The binder covers a largely hydrophobic stretch of β-strands near the C-terminus of its target, along with the acidic loop between two of those strands and part of the neighbouring sheet surface. The target is an AbrB/MazE/SpoVT family DNA-binding domain-containing protein from Thermococcaceae, and the binder is a 79-residue minibinder with three strands and two helices.

Target sequence: MKETKEPLAKFHARVDKDGRLVIPRYIRDTLKIERGDYVKLIVRKIKIDFNDKTIFVETQKQIISKVGRKGTAYIPNEIRKSLNIEPDELIEVVLLDIFKSEVPDEESNFKYVFLDV

Starting binder, which is the first lead: EETFRIEIGKKEKGNNVKFFLFHFNEDGEPVLAIIATFKKKDKKDKRYQILEELLELVESGKNIITKKELEEIIEKLKQ

This is the structural model for those sequences.
Amino acid sequence: MKETKEPLAKFHARVDKDGRLVIPRYIRDTLKIERGDYVKLIVRKIKIDFNDKTIFVETQKQIISKVGRKGTAYIPNEIRKSLNIEPDELIEVVLLDIFKSEVPDEESNFKYVFLDV
Amino acid sequence: EETFRIEIGKKEKGNNVKFFLFHFNEDGEPVLAIIATFKKKDKKDKRYQILEELLELVESGKNIITKKELEEIIEKLKQ
């Protein structure tokens, strides 16, 4: 049984027509997410039931994305198609991991990071 | 036969080199990440050489590998 990691952050974002979303500045500042880092995200398609006044997750997929200049993350086209995410659609995003791009000055380490299915 | 798409990056600072190797399944989801740091002078390290070869392969456009090839790469990197 794999240990379940508590998420680092959770937020809602709109996905633009190019498949990009913005990680909110307050999250980036708090967690020190910088351009060139990689982030592991769960991307969740949500559905709003106006009759029951509820929001629930329809489907989700994991991605790894390199953080862009404006704090952006990219959802690959195949993932967007799989989740049926339309341009400008609001989705839920769960931040699971940050892989810092910074190269250490004084240490040589070999490290494996296994990602959950 | 199951295949994986790989992405690999290399970044240098001073005497250190850092590799980022990500593997994605056919659905596009990440399944394995390998992050490794070496000294630039450690070119004889088998793991360094494997990651350099993978980088060249991916840069030439050959970024799809089989499950058997993935398992072979992992085994070699563990040595």
């Amino acid at each position: 049984m794999k240990e379940t990691k508590e998420p680092l952050a959770k937020f809602h974002a709109r996905v633009d027509k190019d498949g990009r979303l913005v990680i909110p500045r307050y999250i980036r500042d708090t967690l020190k997410i910088e351009r060139g880092d990689y982030v592991k995200l769960i991307v969740r398609k949500i559905k709003i039931d106006f009759n029951d006044k509820t929001i629930f997750v329809e489907t989700q997929k994991q991605i790894i994305s390199k953080v862009g200049r404006k704090g952006t993350a990219y959802i690959p086209n195949e993932i967007r198609k799989s989740l049926n995410i339309e341009p400008d659609e609001l989705i839920e995003v769960v931040l699971l991991d940050i892989f810092k791009s910074e190269v250490p000055d004084e240490e040589s380490n070999f490290k494996y990071v296994f990602l959950d299915v | 036969e199951e295949t994986f798409r790989i992405e690999i990056g290399k970044k240098e600072k001073g005497n250190n080199v850092k590799f980022f190797l990500f593997h994605f399944n056919e659905d596009g989801e990440p399944v394995l990440a390998i992050i490794a740091t070496f000294k630039k002078k450690d070119k004889k390290d088998k793991r360094y050489q494997i990651l350099e070869e993978l980088l060249e392969l991916v840069e030439s456009g050959k970024n799809i590998i089989t499950k058997k090839e993935l398992e072979e790469i992992i085994e070699k990197l563990k040595q």

All structures and binding effects here are predictions from computer-modelled interfaces, with nothing measured. Each mutant is made from the current lead and compared with it, and mutations are always in the binder.

## Mutant 1: Gly9 to Glu

Gly9, in the first strand, has no lasting contact with the target. Changing it to Glu is predicted to weaken binding greatly, and the complex cannot be modelled reliably, so there are no contacts to explain the loss.

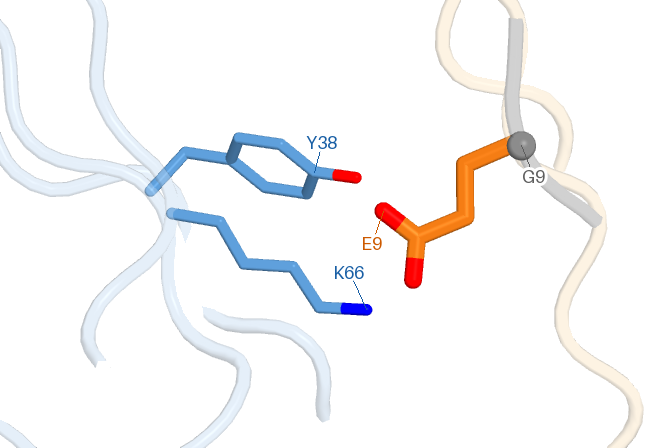
Gly9 to Glu overlaid on the lead's pose, with the old residue in gray, the new side chain in orange and target Tyr38 and Lys66 in blue. Only one of the repeated predictions is pictured each time, with dashes for its possible hydrogen bonds; the text follows the consensus of the predictions, so the two can differ.

## Mutant 2: Phe22 to Lys, Ala33 to Arg

Phe22, in the second strand, rests against target Tyr38, Ile64 and Phe99, while Ala33, in the third, meets target Leu115. The pair underperforms badly in silico, with no dependable binding mode. Placing charges against hydrophobic surface is probably costly, though either mutation could be responsible.

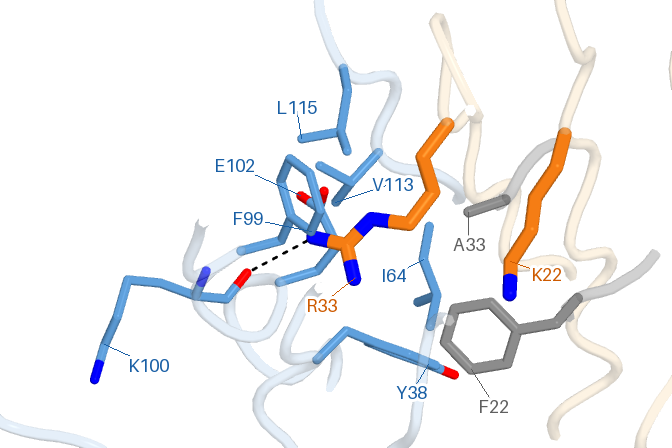
Phe22 to Lys and Ala33 to Arg, with target Tyr38, Ile64, Phe99 and Leu115.

## Mutant 3: Glu29 to Lys, Val31 to Ile

Loop residue Glu29 lies against target Lys61 and hydrogen-bonds to the backbone of target Gln62. Val31, in the third strand, grazes target Leu115. The predicted effect is strongly negative, and the binder's placement becomes uncertain. Repulsion between the new lysine and target Lys61 is plausible, but the bulkier Ile31 may also contribute.

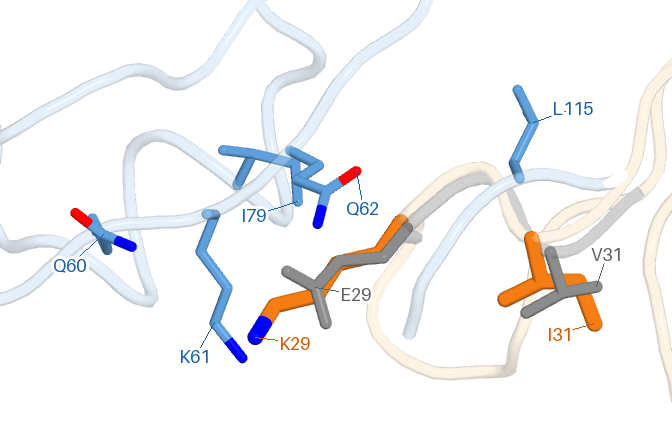
Glu29 to Lys and Val31 to Ile overlaid on the lead's pose, near target Lys61, Gln62 and Leu115.

## Mutant 4: Glu12 to Leu, Leu77 to Thr

Glu12, in the first strand, brushes target Val103. Leu77, in the second helix, contacts target Tyr112 through packing and a backbone hydrogen bond. Predicted binding is essentially unchanged, so neither mutation is kept.

Leu12 stays peripheral, while Thr77 touches target Phe110 and hydrogen-bonds to target Tyr112, which also gains contacts with binder Leu32 and Ile74. Target Asp105 trades a salt bridge with binder Lys13 for a hydrogen bond with binder Asn16. These changes may simply cancel.

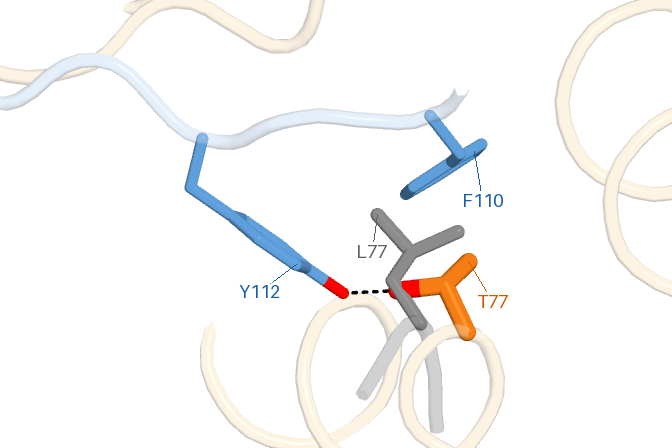
Leu77 to Thr beside target Phe110 and Tyr112.

## Mutant 5: Glu29 to Pro, Ala33 to Leu

Glu29 sits by target Lys61 and Gln62, and Ala33 by target Leu115. This combination is predicted to weaken binding sharply and yields no convincing complex. Proline removes a hydrogen-bonding side chain and stiffens the loop, while leucine could crowd the strand, but their effects cannot be separated.

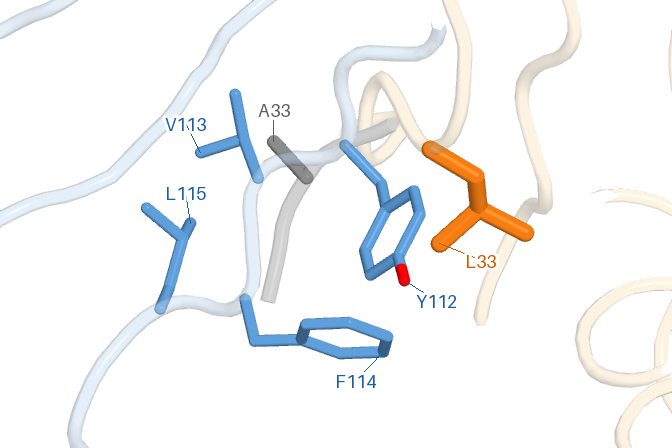
Ala33 to Leu beside the target strand from Tyr112 to Leu115.

## Mutant 6: Thr37 to Ile

Thr37, in the third strand, leans on target Pro104. The predicted effect is neutral, and the current lead keeps threonine. Isoleucine retains that contact and reaches target Ser108, suggesting that either β-branched side chain suits this position.

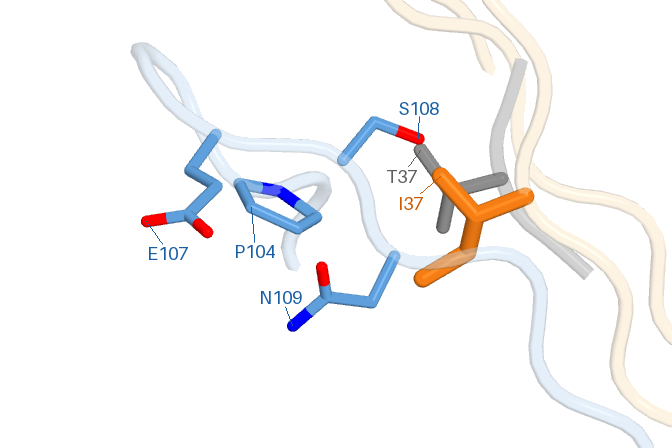
Thr37 to Ile with target Pro104, Glu107, Ser108 and Asn109.

## Mutant 7: Arg47 to Lys

Arg47, in the first helix, lies against target Phe110. Lysine underperforms by a wide margin in silico, leaving no trustworthy pose. Since the charge is preserved, arginine's reach or its flat guanidinium group, which can stack on aromatic rings, probably matters.

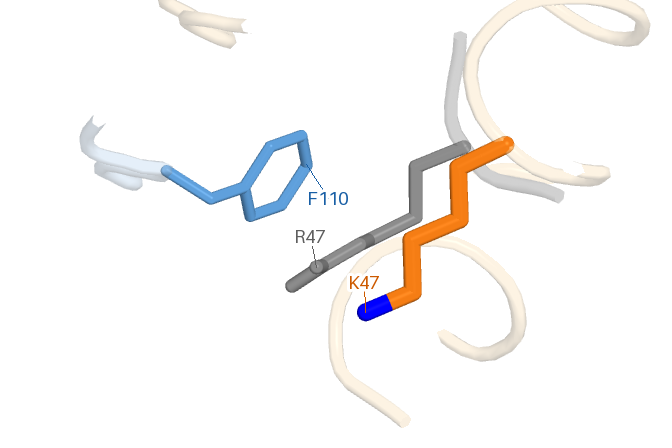
Arg47 to Lys overlaid on the lead's pose beside target Phe110.

## Mutant 8: Ala33 to Thr, Arg47 to Asn

Ala33 and Arg47 touch target Leu115 and Phe110, respectively. Replacing both has a large negative predicted effect, and the interface is poorly defined. Losing arginine could be enough, given the lysine result, so this says little about threonine at position 33.

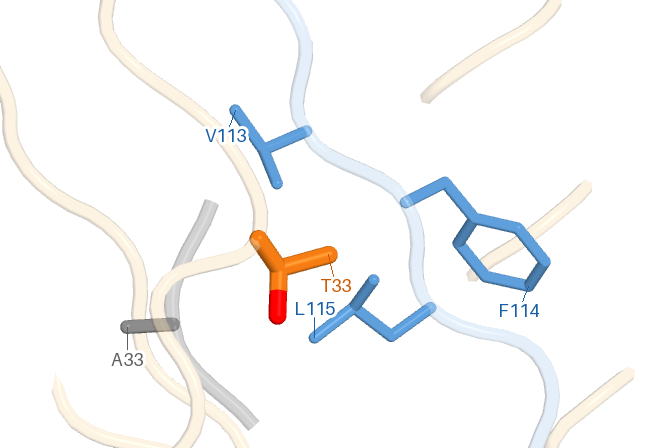
Ala33 to Thr with target Val113, Phe114 and Leu115.

## Mutant 9: Asp42 to Glu, Arg47 to Tyr

Asp42 is a loop residue without a consistent target partner, whereas Arg47 contacts target Phe110. In silico, the mutant falls far below the current lead and has no reliable placement. An aromatic ring apparently cannot stand in for arginine, although Glu42 is not tested alone.

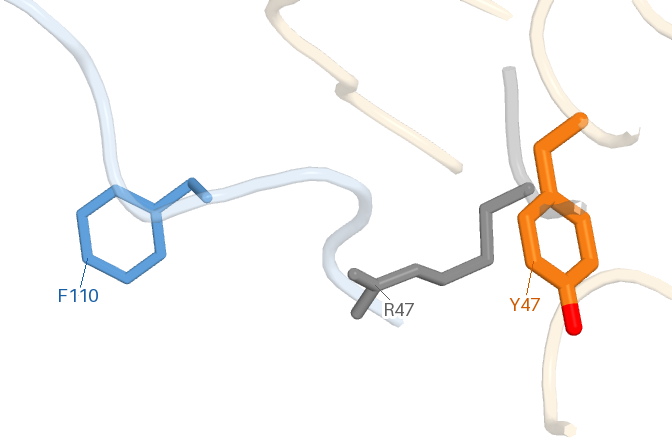
Arg47 to Tyr beside target Phe110.

## Mutant 10: Ala36 to Ser

Ala36, in the third strand, sits against target Phe110. Serine is predicted to weaken binding greatly, and no clear pose emerges. The likely cost is a polar hydroxyl in a snug hydrophobic spot.

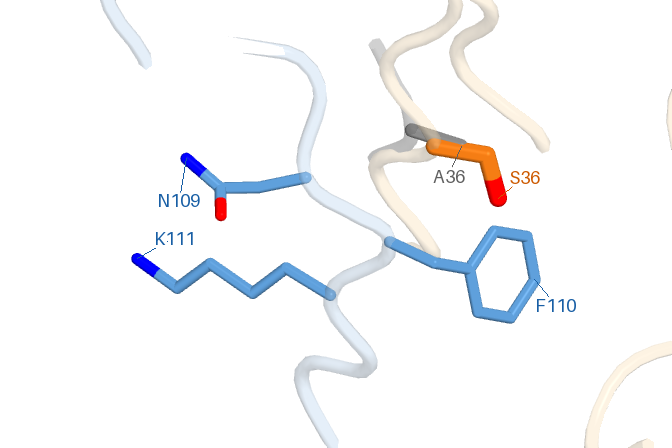
Ala36 to Ser overlaid on the lead's pose, with target Asn109, Phe110 and Lys111.

## Mutant 11: Asn16 to Tyr, Arg47 to Tyr

Asn16, in the second strand, hydrogen-bonds to the backbone of target Pro104, and Arg47 meets target Phe110. The predicted effect is negative, again with an uncertain pose. The drop is smaller than when Tyr47 accompanies Glu42, hinting that Tyr16 offsets some damage or that Glu42 adds to it.

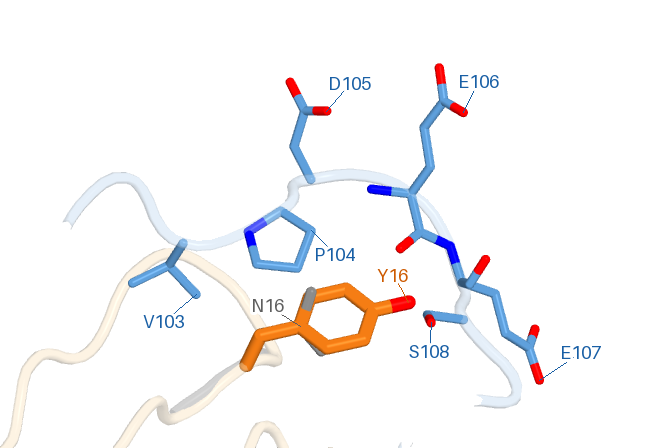
Asn16 to Tyr beside the target loop from Val103 to Ser108.

## Mutant 12: Asn16 to Gly, His23 to Leu

Asn16 bonds to the target backbone at Pro104, while His23, further along the second strand, makes no regular target contact. This mutant outperforms in silico and becomes the current lead, carrying both mutations forward.

Gly16 only skims target Val103 and Pro104, and Leu23 gains no steady partner. Binder Lys13 loses its salt bridge to target Asp105, and binder Ala33 its packing against target Leu115. The contacts therefore do not explain the gain. Glycine might ease the fit against the loop, or leucine might stabilise the binder's fold.

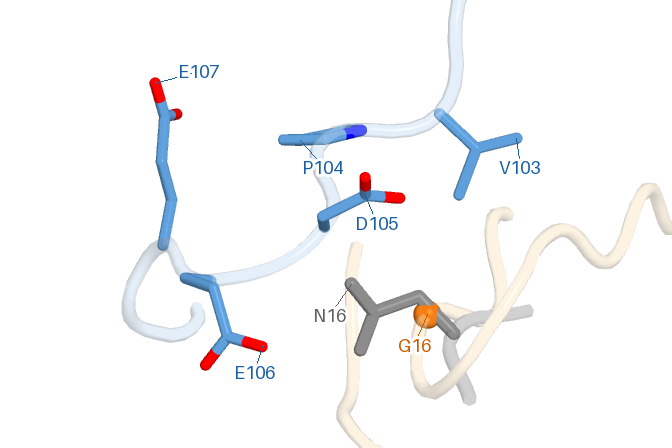
Asn16 to Gly beside the target loop from Val103 to Glu107.

## Mutant 13: Lys18 to Glu, Ala36 to Ser

Lys18, in the second strand, hydrogen-bonds to the target backbone at Lys100 and Glu102 and lies against target Val103. Ala36 now touches target Phe110 only lightly. A steep loss of binding is predicted, with no credible pose. Glutamate cannot donate lysine's hydrogen bonds and may be repelled by the acidic loop, but Ser36 is already damaging alone in the starting design.

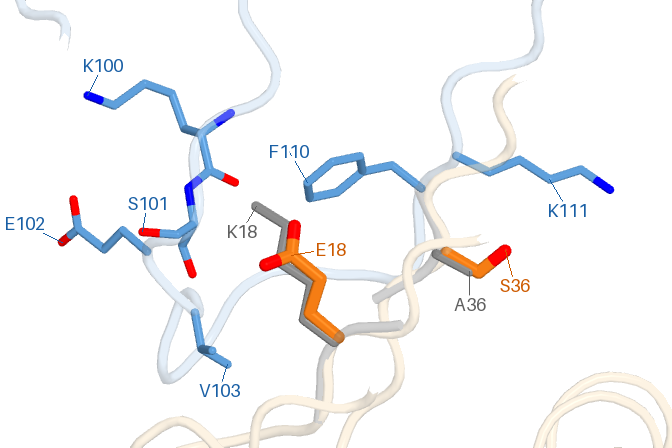
Lys18 to Glu and Ala36 to Ser overlaid on the lead's pose, with target Lys100, Glu102, Val103 and Phe110.

## Mutant 14: Gly9 to Glu

Gly9 still lacks a stable target contact in the current lead, which contains Gly16 and Leu23. Here glutamate is predicted to strengthen binding greatly, and the mutant takes over as lead.

Glu9 hydrogen-bonds to target Tyr38 and forms a salt bridge with target Lys66. Binder Lys11 shifts from target Val103 to Ser101, and binder Phe20 picks up target Phe99. The new polar contacts probably secure the edge of the hydrophobic patch. Yet the same mutation is strongly negative in mutant 1, so its benefit appears to depend on Gly16, Leu23 or both, perhaps through how they position the sheet.

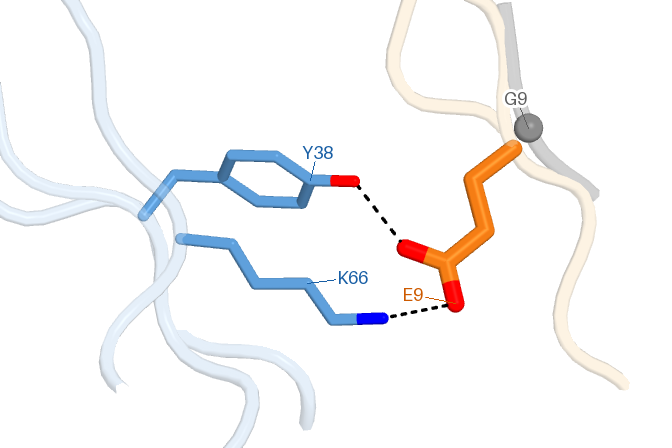
Gly9 to Glu with target Tyr38 and Lys66.

## Mutant 15: Asp45 to Gly

Asp45 sits in a loop and has no persistent target contact. Predicted binding hardly moves, and the mutation is not kept. Glycine finds no partner either, consistent with a position outside the interface.

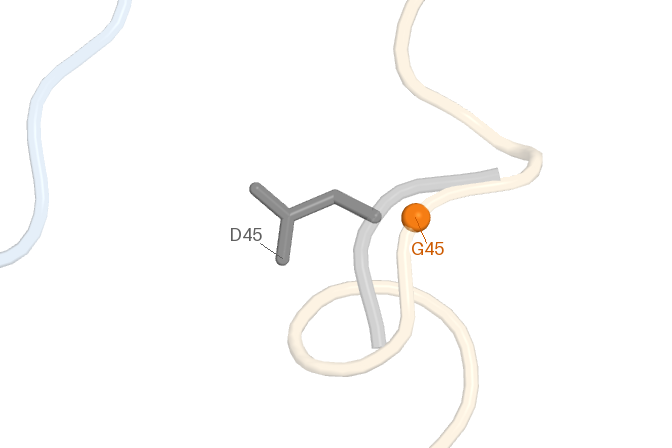
Asp45 to Gly, with no target residue close enough to show.

## Mutant 16: Glu7 to Asp, Asp45 to Gly

Neither Glu7, in the first strand, nor Asp45 engages the target consistently. The pair performs on a par with the current lead in silico, so the lead stands. Both replacements also lack steady contacts, which probably explains the tolerance.

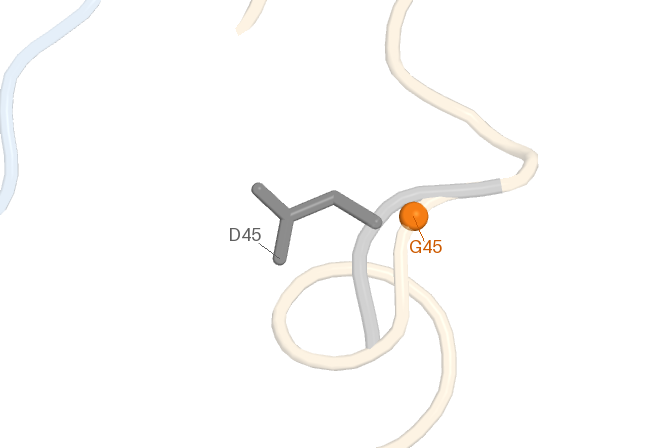
Asp45 to Gly in the double mutant, with no target residue nearby.

## What the target wants from a binder

The best design is mutant 14, which combines Gly9 to Glu, Asn16 to Gly and His23 to Leu. It far outperforms the starting binder in silico, and its interface is modelled with confidence.

Its sequence: EETFRIEIEKKEKGNGVKFFLFLFNEDGEPVLAIIATFKKKDKKDKRYQILEELLELVESGKNIITKKELEEIIEKLKQ

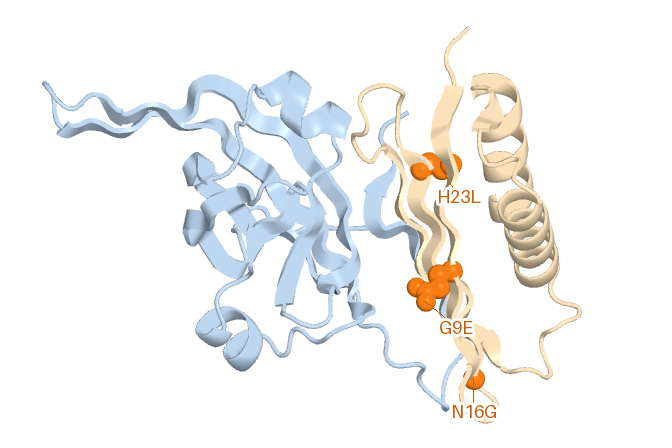
The whole complex, with the target in pale blue, the binder in pale orange and the side chains that differ from the start as orange spheres.

The predictions favor a binder that pairs with the target's C-terminal strand, here through backbone hydrogen bonds from binder Val31, Ala33, Ile35 and Thr37. Beside that pairing, aromatic side chains at binder positions 20 and 22 cover the patch formed by target Tyr38, Ile64 and Phe99. Target Phe110 is best served by a small nonpolar residue at binder position 36 and arginine at 47, while position 37 accepts threonine or isoleucine.

Around this core, the models favor complementary polar groups: binder Lys18 at the acidic loop's backbone, Glu29 at target Lys61, and Glu9 at target Tyr38 and Lys66. Glu9 should travel with Gly16 and Leu23, the only background in which it is predicted to help.

The predictions argue against serine at binder position 36 and against replacing Arg47. Less certainly, because the evidence comes from paired mutations, they also disfavor a positive charge at 22, larger side chains at 33, proline at 29, and charge reversals at 18 or 29.